The starting design is an 88-residue minibinder that lays two helices against its target, a YidB family protein from Rhodomicrobium.

Target sequence: MGHSDNPAESIVKGFIQEQGGVSGLISKFEKEGLGPIVRSWVGKDEKQPISAGQIHRALGFETLQKLGAKVGLSADATAEALSELLPNTVGTLTAGGATRARWDWRY

Starting binder sequence: SEEMRELIAEKAKLLEMRRDLKRNLRKMKAVREELKRELAAAGNESEELKEKLRKVKTRIRGLRAAIEFVEGLIRNVEEEMEEVARAQ

Predicted complex (target, then binder):
């Protein structure tokens, strides 16, 4: 690997790896009954939305606080941010697709 | 250097994400204003329009937080770029 854990990589991608990759993330969300939502992000099907509350239940306050600290956000603001960022980030990691496709299906 | 080239590419991706999020934020703000006008025209009595407005407001809050998150990522990349430049 050209550089160790390059800090220039997206912190969200690194966060997903810390959770055990996409499969680890799916496992955490399945414990809260949210597996179908996360699995929808992996394929080319429509990505189901996720709420900040659902993220908070699946990941927990401490995890969100630690991620938010890396960018100067509270745990609550981090959950709000992930509700918009996580579906497309997971999709990119698994399919290499553009993040824009998810945003446009509602309009 | 290879390290600097990687940082430049990563920053470019983050800037594109920020542009996309800001565009979507503008779209949602316009939708919010349209829904407010439709609701007023309905005498503020349409539960369907009220629910749509709540969803749009929630989406706007999320988009603002996502933009702040991405801006933090950009700052982190910029700081690393400065460190790499000083080492050369």
């Amino acid at each position: 690997m050209g550089h160790s854990d390059n800090p220039a990589e997206s912190i969200v991608k690194g966060f997903i790896q810390e959770q055990g990759g996409v499969s680890g993330l799916i496992s955490k969300f399945e414990k809260e009954g949210l597996g179908p939502i996360v699995r929808s992000w992996v394929g080319k099907d429509e990505k189901q939305p996720i709420s900040a509350g659902q993220i908070h239940r699946a990941l927990g306050f401490e995890t969100l606080q630690k991620l938010g600290a890396k960018v100067g956000l509270s745990a609550d603001a981090t959950a709000e941010a992930l509700s918009e960022l996580l579906p497309n980030t997971v999709g990119t990691l698994t399919a290499g697709g553009a993040t824009r496709a998810r945003w446009d299906w509602r309009y | 250097s290879e390290e600097m080239r990687e940082l430049i590419a990563e920053k470019a991706k983050l800037l594109e994400m920020r542009r996309d999020l800001k565009r979507n934020l503008r779209k949602m703000k316009a939708v919010r204003e349209e829904l407010k006008r439709e609701l007023a025209a309905a005498g503020n009595e349409s539960e369907e329009l009220k629910e749509k407005l709540r969803k749009v407001k929630t989406r706007i809050r999320g988009l603002r937080a996502a933009i702040e998150f991405v801006e933090g990522l950009i700052r982190n990349v910029e700081e690393e770029m400065e460190e790499v430049a000083r080492a050369q």

On binder helix 1, E16 and D20 form salt bridges with target R100, while L21 and N24 rest against target W103. On helix 2, R59 and R61 pair with target E84 and E80, and A66, F69, V70 and L73 face a nonpolar surface that includes target I11, V71 and L85. All structures and effects described here come from computation, not measurement. Substitutions are always in the binder, and each variant is built on the running best, initially the starting design.

The first variant combines A66->L, F69->H and L73->V. A66 lies against target E84 and L85, F69 among target V12, L67, V71, L73, A81 and L85, and binder L73 against target I11 and V71. Once these are made, the binder is predicted to grip the target far more loosely than the running best does. No reliable placement emerges. Crowding at 66, a polar ring at 69 and a shorter side chain at 73 could each disturb the nonpolar fit.

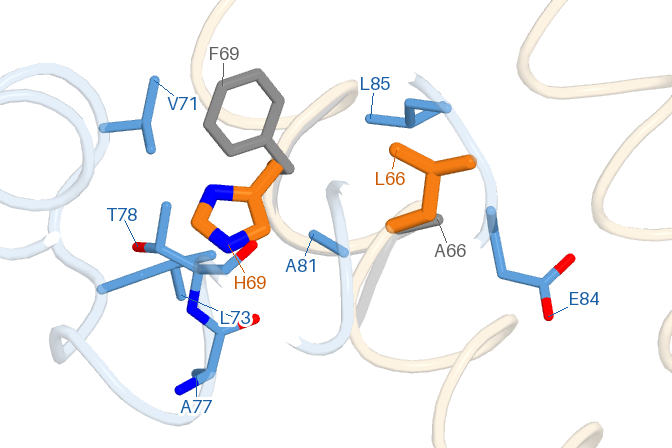
F69->H and A66->L laid onto the earlier design's pose near target V71, A81 and L85, with old side chains gray, new ones orange and target residues blue. Only one of the repeated predictions is pictured each time, with dashes for its possible hydrogen bonds; the description keeps to bonds found in a majority of the models.

Variant 2 carries K13->Q, N24->G and G62->R. K13 has no stable contact, N24 touches target W103, and G62 grazes target E80, A81 and E84. Its predicted binding surpasses that of the running best, and all three substitutions are carried forward. R62 forms a salt bridge with target E84 and a hydrogen bond with S83, Q13 stays free, and G24 skims target W105. Binder V56, R59 and L63 gain contacts along the target's W105 to Y107 tail. A positive charge beside an acidic patch plausibly helps, though no substitution is isolated.

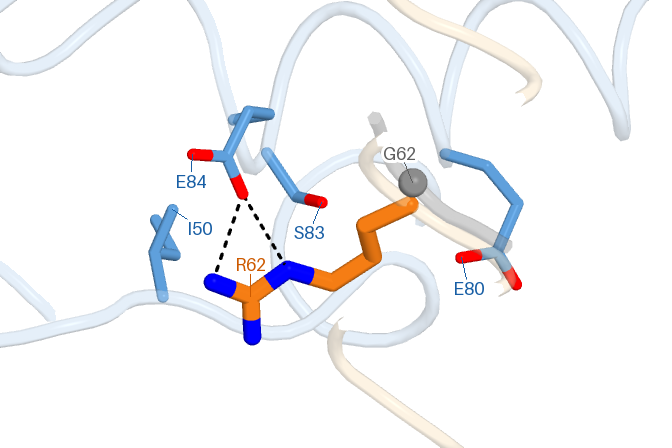
G62->R with target E80, S83 and E84.

Variant 3 introduces E10->M, K55->R and E68->R. E10 touches target S10, K55 has no regular partner, and E68 touches target L73. The computed result is essentially unaltered binding, so the running best stands. M10 meets target E9, R55 brushes Y107, and R68 keeps the contact with target L73. These positions appear to tolerate long, flexible replacements, unless opposing effects cancel.

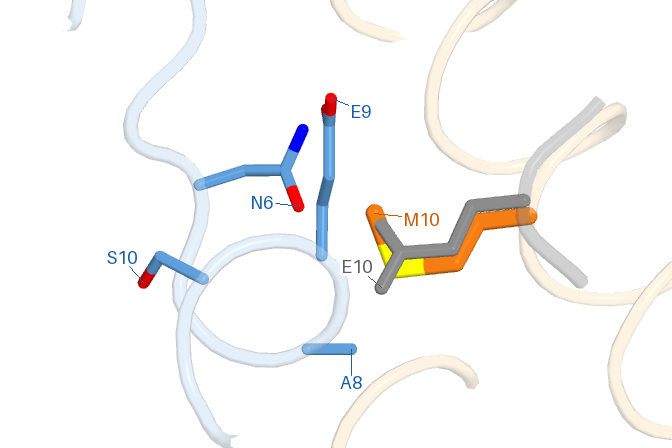
E10->M with target E9 and S10.

Variant 4 joins E10->M to M28->I and L73->F. E10 meets target S10, M28 spans target W105 and Y107, and binder L73 contacts target I11 and V71. Within the binder, these changes sharply decrease predicted affinity. I28 retains only W105, and although F73 keeps both partners, binder F69 loses target V12 and V70 loses target L85. Since variant 3 tolerated M10, the likelier causes are isoleucine's shorter reach or an aromatic ring that displaces its neighbours.

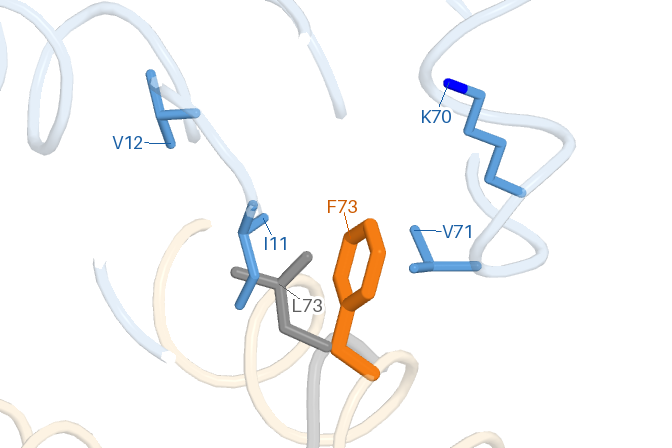
L73->F with target I11, V12 and V71.

Variant 5 makes K27->I, F69->I and L73->Y. K27 leans on target W105, F69 fills the nonpolar pocket, and binder L73 adjoins target I11 and V71. In their presence, modelled binding appears greatly diminished. I27 keeps W105, but I69 gives up target V12, L67 and L85 while gaining I11, and Y73 loses V71. Branched isoleucine probably cannot cover the surface that the phenyl ring does.

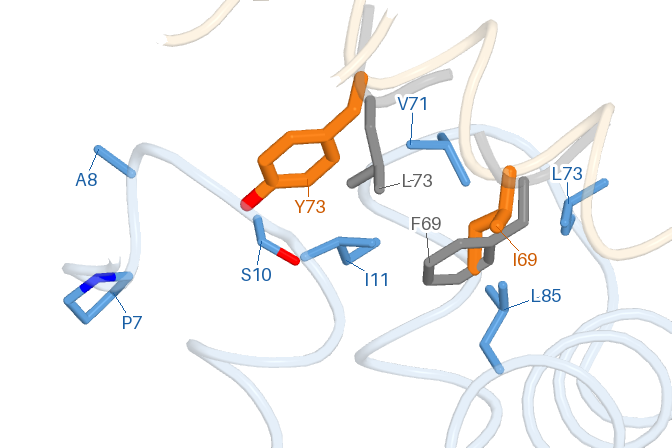
F69->I and L73->Y with target I11, V71 and L85.

Variant 6 contains E10->Q, K27->N and A66->S, at residues touching target S10, W105, and E84 and L85, respectively. For this variant, the predicted strength of binding shrinks markedly. Q10 moves to target P7, N27 hardly reaches W105, and binder R59 also loses W105. S66 keeps its neighbours, so the cost may come from placing a hydroxyl against a leucine, or from leaving the tryptophan less covered.

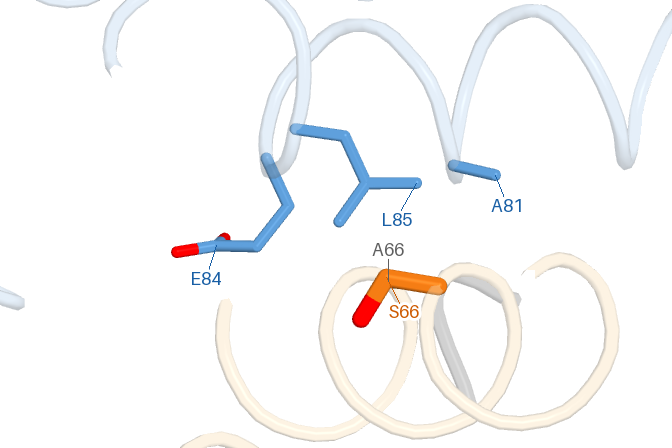
A66->S with target A81, E84 and L85.

Variant 7 brings V56->F, R59->Q and L73->Q. V56 touches target Y107, and binder L73 touches target I11 and V71. R59 pairs with target E84, lies along W105, and hydrogen-bonds to the backbone of D104 and R106. With these made, the binder is expected to hold the target much more loosely. F56 retains Y107, Q59 keeps only a hydrogen bond to E84, and Q73 loses V71. Glutamine seems to lack the charge and reach to link E84 to the tail, and to be too polar for position 73.

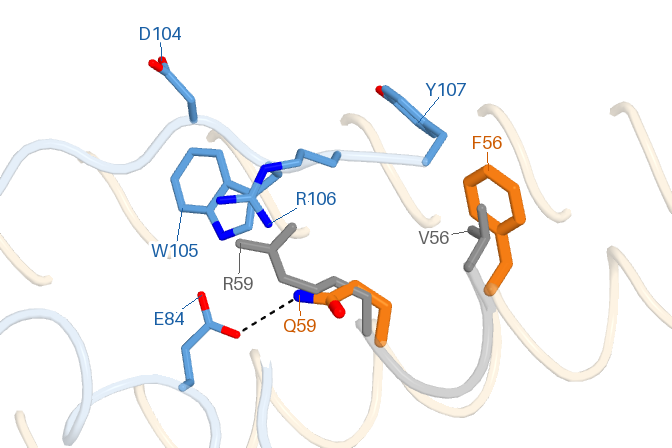
R59->Q and V56->F with target E84 and D104 through Y107.

Variant 8 combines R62->W, A66->N and F69->L. R62 bonds to target S83 and E84, A66 abuts target E84 and L85, and F69 occupies the pocket. Predicted binding trails that of the running best by a wide margin, and the binder cannot be placed with confidence. Removing a charge pair, adding a polar group near L85 and underfilling the pocket are all possible causes.

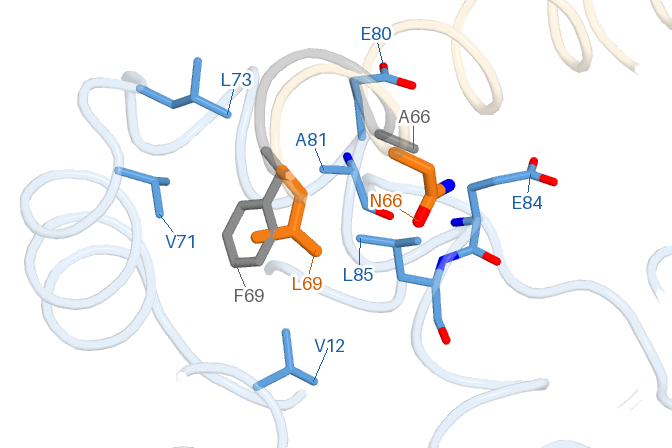
F69->L and A66->N laid onto the earlier design's pose, with target V71, A81, E84 and L85.

Variant 9 carries E68->Q, F69->I and G72->T. E68 rests on target L73, F69 sits in the pocket, and G72 lightly contacts target V71. The computation gives much weaker binding. Q68 adds a hydrogen bond to the backbone of target V71, and T72 settles against that residue. However, I69 again misses target V12 and L67, binder L73 loses V71, and binder N76 loses its hydrogen bond to the target K70 backbone. New contacts at the rim apparently do not offset a poorer fit in the pocket.

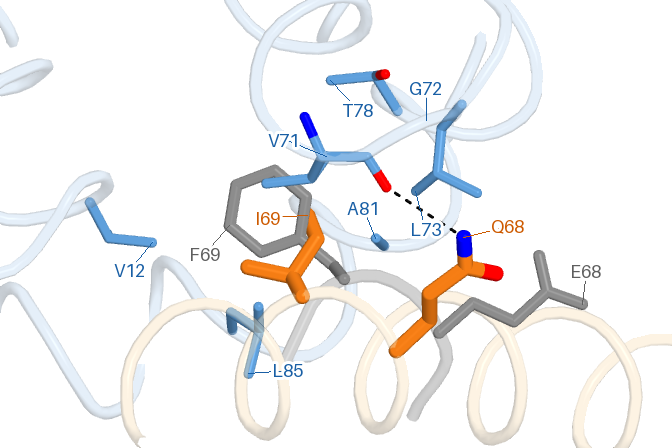
F69->I and E68->Q with target V12, V71, L73 and L85.

Variant 10 introduces E10->R, L21->S and A87->V. E10 touches target S10, L21 touches target W103, and A87 has no lasting contact. These changes greatly decrease predicted affinity. The binder sits differently, with R10 against target P7, S21 scarcely reaching W103, and binder L63 parted from target W105. Serine probably offers the tryptophan too little nonpolar surface, although the charge reversal at 10 may contribute.

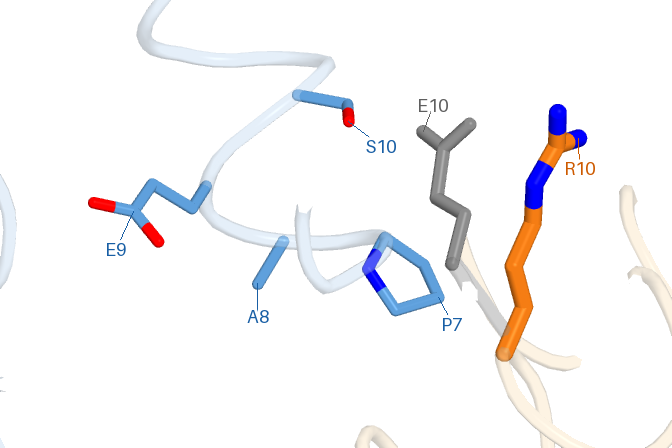
E10->R with target P7 through S10.

Variant 11 makes R59->G, N76->L and A87->L. R59 links target E84 to the tail, N76 touches target I11 and bonds to the K70 backbone, and A87 is free. In their presence, computed binding appears diminished. G59 and L87 make no stable contact, L76 keeps only I11, and binder V56 loses target Y107. The missing polar bonds likely explain the decline, consistent with variant 7.

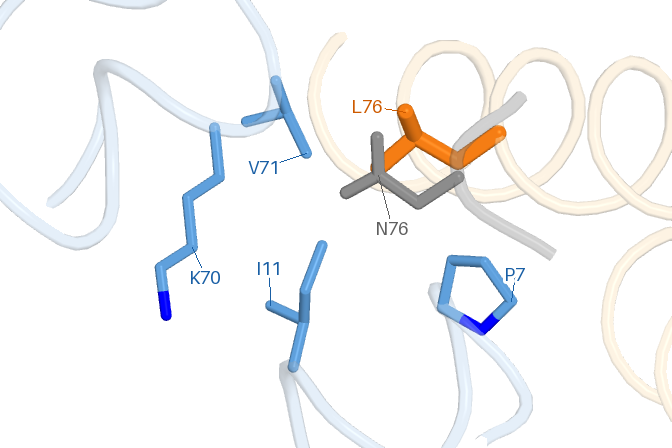
N76->L with target I11, K70 and V71.

Variant 12 contains E16->V, L63->V and F69->L. E16 pairs with target R100, L63 touches target E84 and W105, and F69 fills the pocket. The predicted strength of binding falls. V16 loses R100, V63 keeps its partners, and L69 no longer reaches target V12, L67 or V71. Leucine seems too small for the pocket, but its effect cannot be separated from the lost salt bridge.

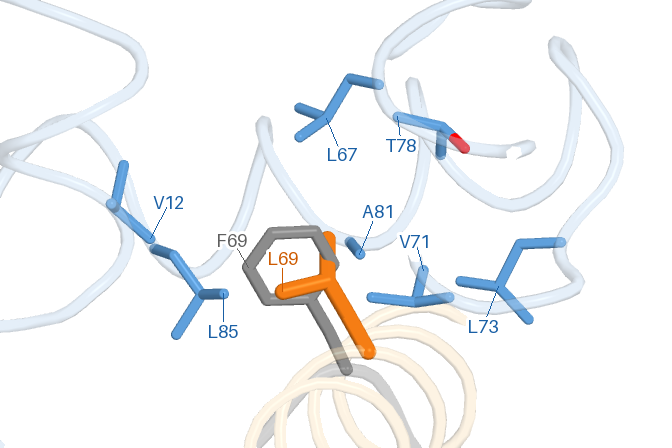
F69->L with target V12, L67, V71 and L85.

Variant 13 brings G24->Y, V56->W and R59->W. G24 skims target W105, V56 touches target Y107, and R59 ties target E84 to the tail. Once these are made, the binder is predicted to grip far more loosely, and its position becomes uncertain. The large rings may crowd out the tail, and tryptophan cannot supply the charge of R59.

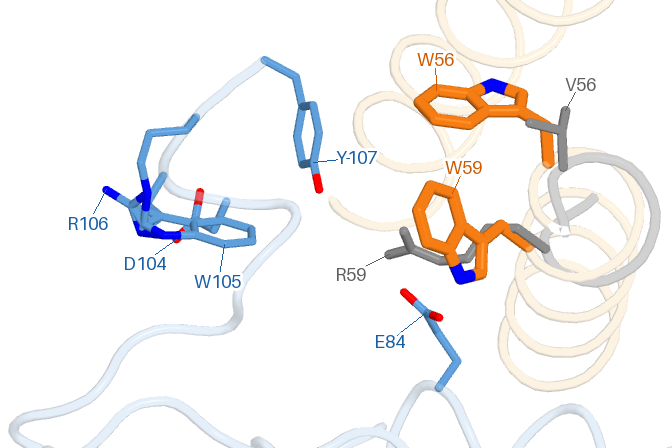
R59->W and V56->W with target E84, W105 and Y107.

Variant 14 combines E68->D, V70->P and E83->R. E68 contacts target L73, V70 contacts target L85, and E83 has no consistent partner. Modelled binding falls far behind that of the running best. The binder changes position, and although D68 stays on target L73, P70 loses L85 and binder F69 loses target A81. Proline lacks a backbone amide hydrogen and probably distorts helix 2 next to the pocket.

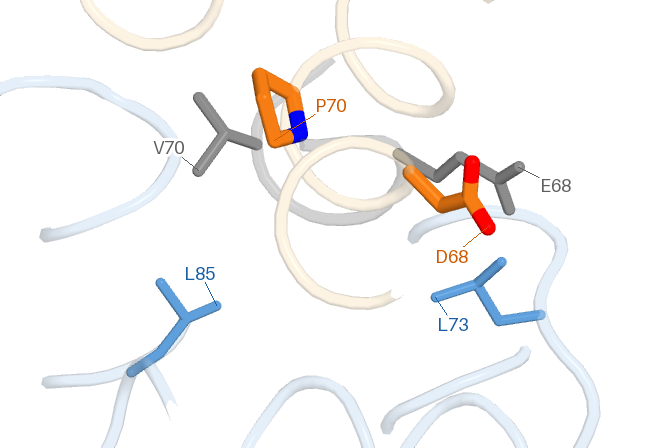
E68->D and V70->P with target L73 and L85.

Variant 15 carries R61->N, A65->D and A87->L. R61 forms a salt bridge with target E80, A65 lies against target E80 and A81, and A87 is free. The computed outcome is weaker binding. N61 loses its partner, L87 finds none, and D65 puts a negative charge close to target E80. Trading attraction for repulsion at this acidic patch is the likely reason.

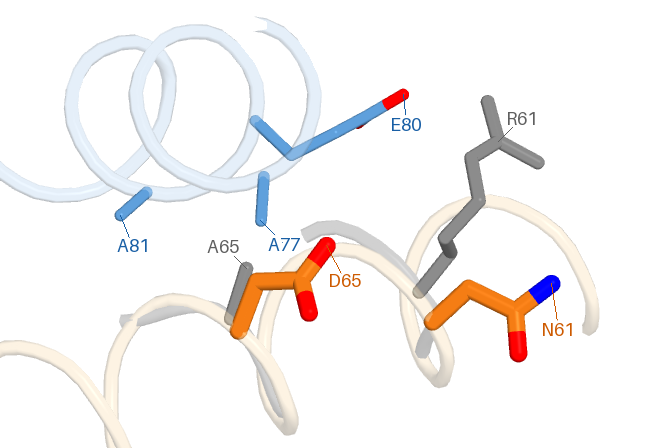
A65->D and R61->N with target A77, E80 and A81.

Variant 16 introduces V31->G, A66->F and F69->Y. V31 touches target Y107, A66 abuts target E84 and L85, and F69 sits in the pocket. These changes steeply decrease predicted affinity, leaving no dependable model of the complex. A ring may not fit at 66, the tyrosine hydroxyl may lack a partner in the pocket, and glycine offers Y107 no side chain.

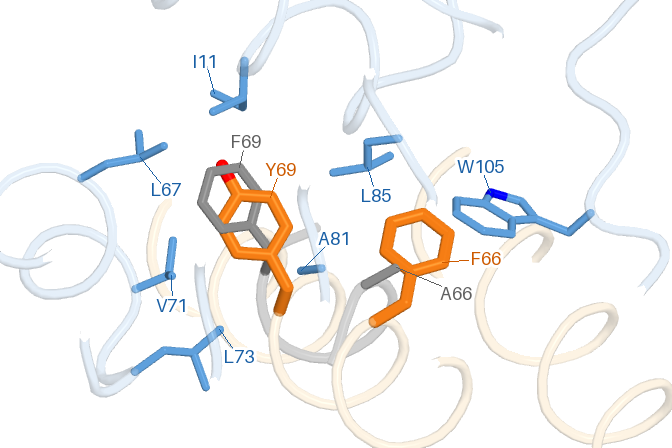
F69->Y and A66->F with target L67, V71, A81 and L85.

Variant 17 makes E10->R, A66->R and G72->M. E10 touches target S10, A66 touches target E84 and L85, and G72 grazes target V71. In their presence, predicted binding appears greatly diminished, and no trustworthy placement results. Despite the nearby E84, position 66 may have no room for arginine, though the other substitutions could share responsibility.

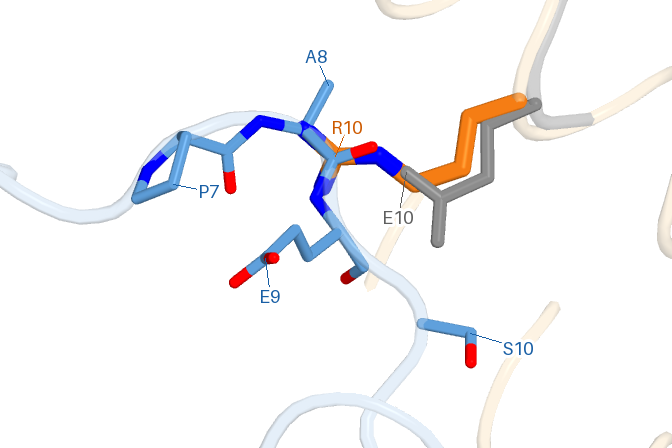
E10->R laid onto the earlier design's pose, with target P7 through S10.

Variant 18 contains K27->H, K55->R and E80->R. K27 leans on target W105, K55 has no regular partner, and binder E80 only brushes target N6 and A8. The predicted strength of binding grows, and all three are kept. H27 retains W105, R55 lies against Y107, and R80 meets target E9. Binder L73 takes over target V12 from F69, while the hydrogen bonds to target S83 and K70 disappear. A positive residue near E9 and better coverage of the tail may help, but R55 brought no evident gain in variant 3, so the credit remains unassigned.

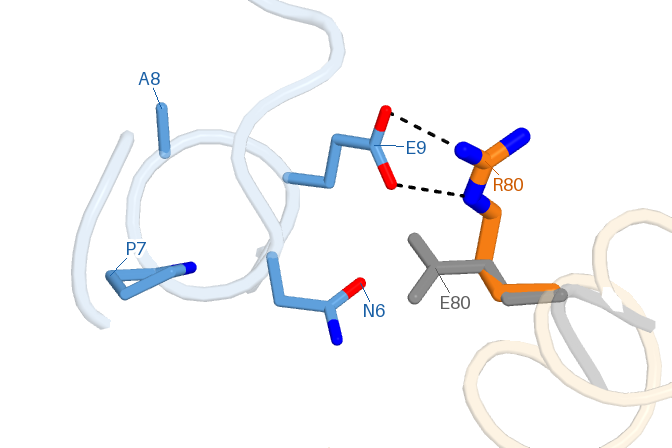
E80->R with target N6, A8 and E9.

Variant 18 is the overall best, with a confidently modelled interface and predicted binding far stronger than that of the starting design. It carries K13->Q, N24->G, K27->H, K55->R, G62->R and E80->R.

Final binder sequence: SEEMRELIAEKAQLLEMRRDLKRGLRHMKAVREELKRELAAAGNESEELKEKLRRVKTRIRRLRAAIEFVEGLIRNVEERMEEVARAQ

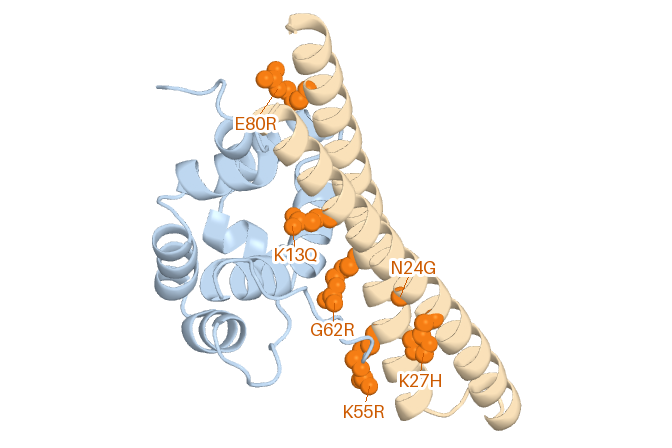
The final complex, with the target pale blue, the binder pale orange and side chains that differ from the start as orange spheres.

Because substitutions came in groups, preferences at single positions are inferences. The predictions favor a closely fitted nonpolar center on helix 2: phenylalanine at 69 in the pocket formed by target L67, V71, L73, A81 and L85, leucine at 73 against target I11 and V71, and alanine at 66 and valine at 70 against target L85. Every variant altering one of these has weaker predicted binding.

Around that center, the predictions favor complementary charge, with binder R59, R61 and R62 facing target E80 and E84, binder E16 facing target R100, and possibly binder R80 near target E9. R59 also holds the backbone of the target's tail, whose aromatic W103, W105 and Y107 suit the nonpolar surfaces of binder L21, M28, V31, V56 and L63. They disfavor larger or polar residues at 66, replacements for the phenyl ring at 69, an acid at 65, proline within helix 2, and several bulky rings crowded against the tail.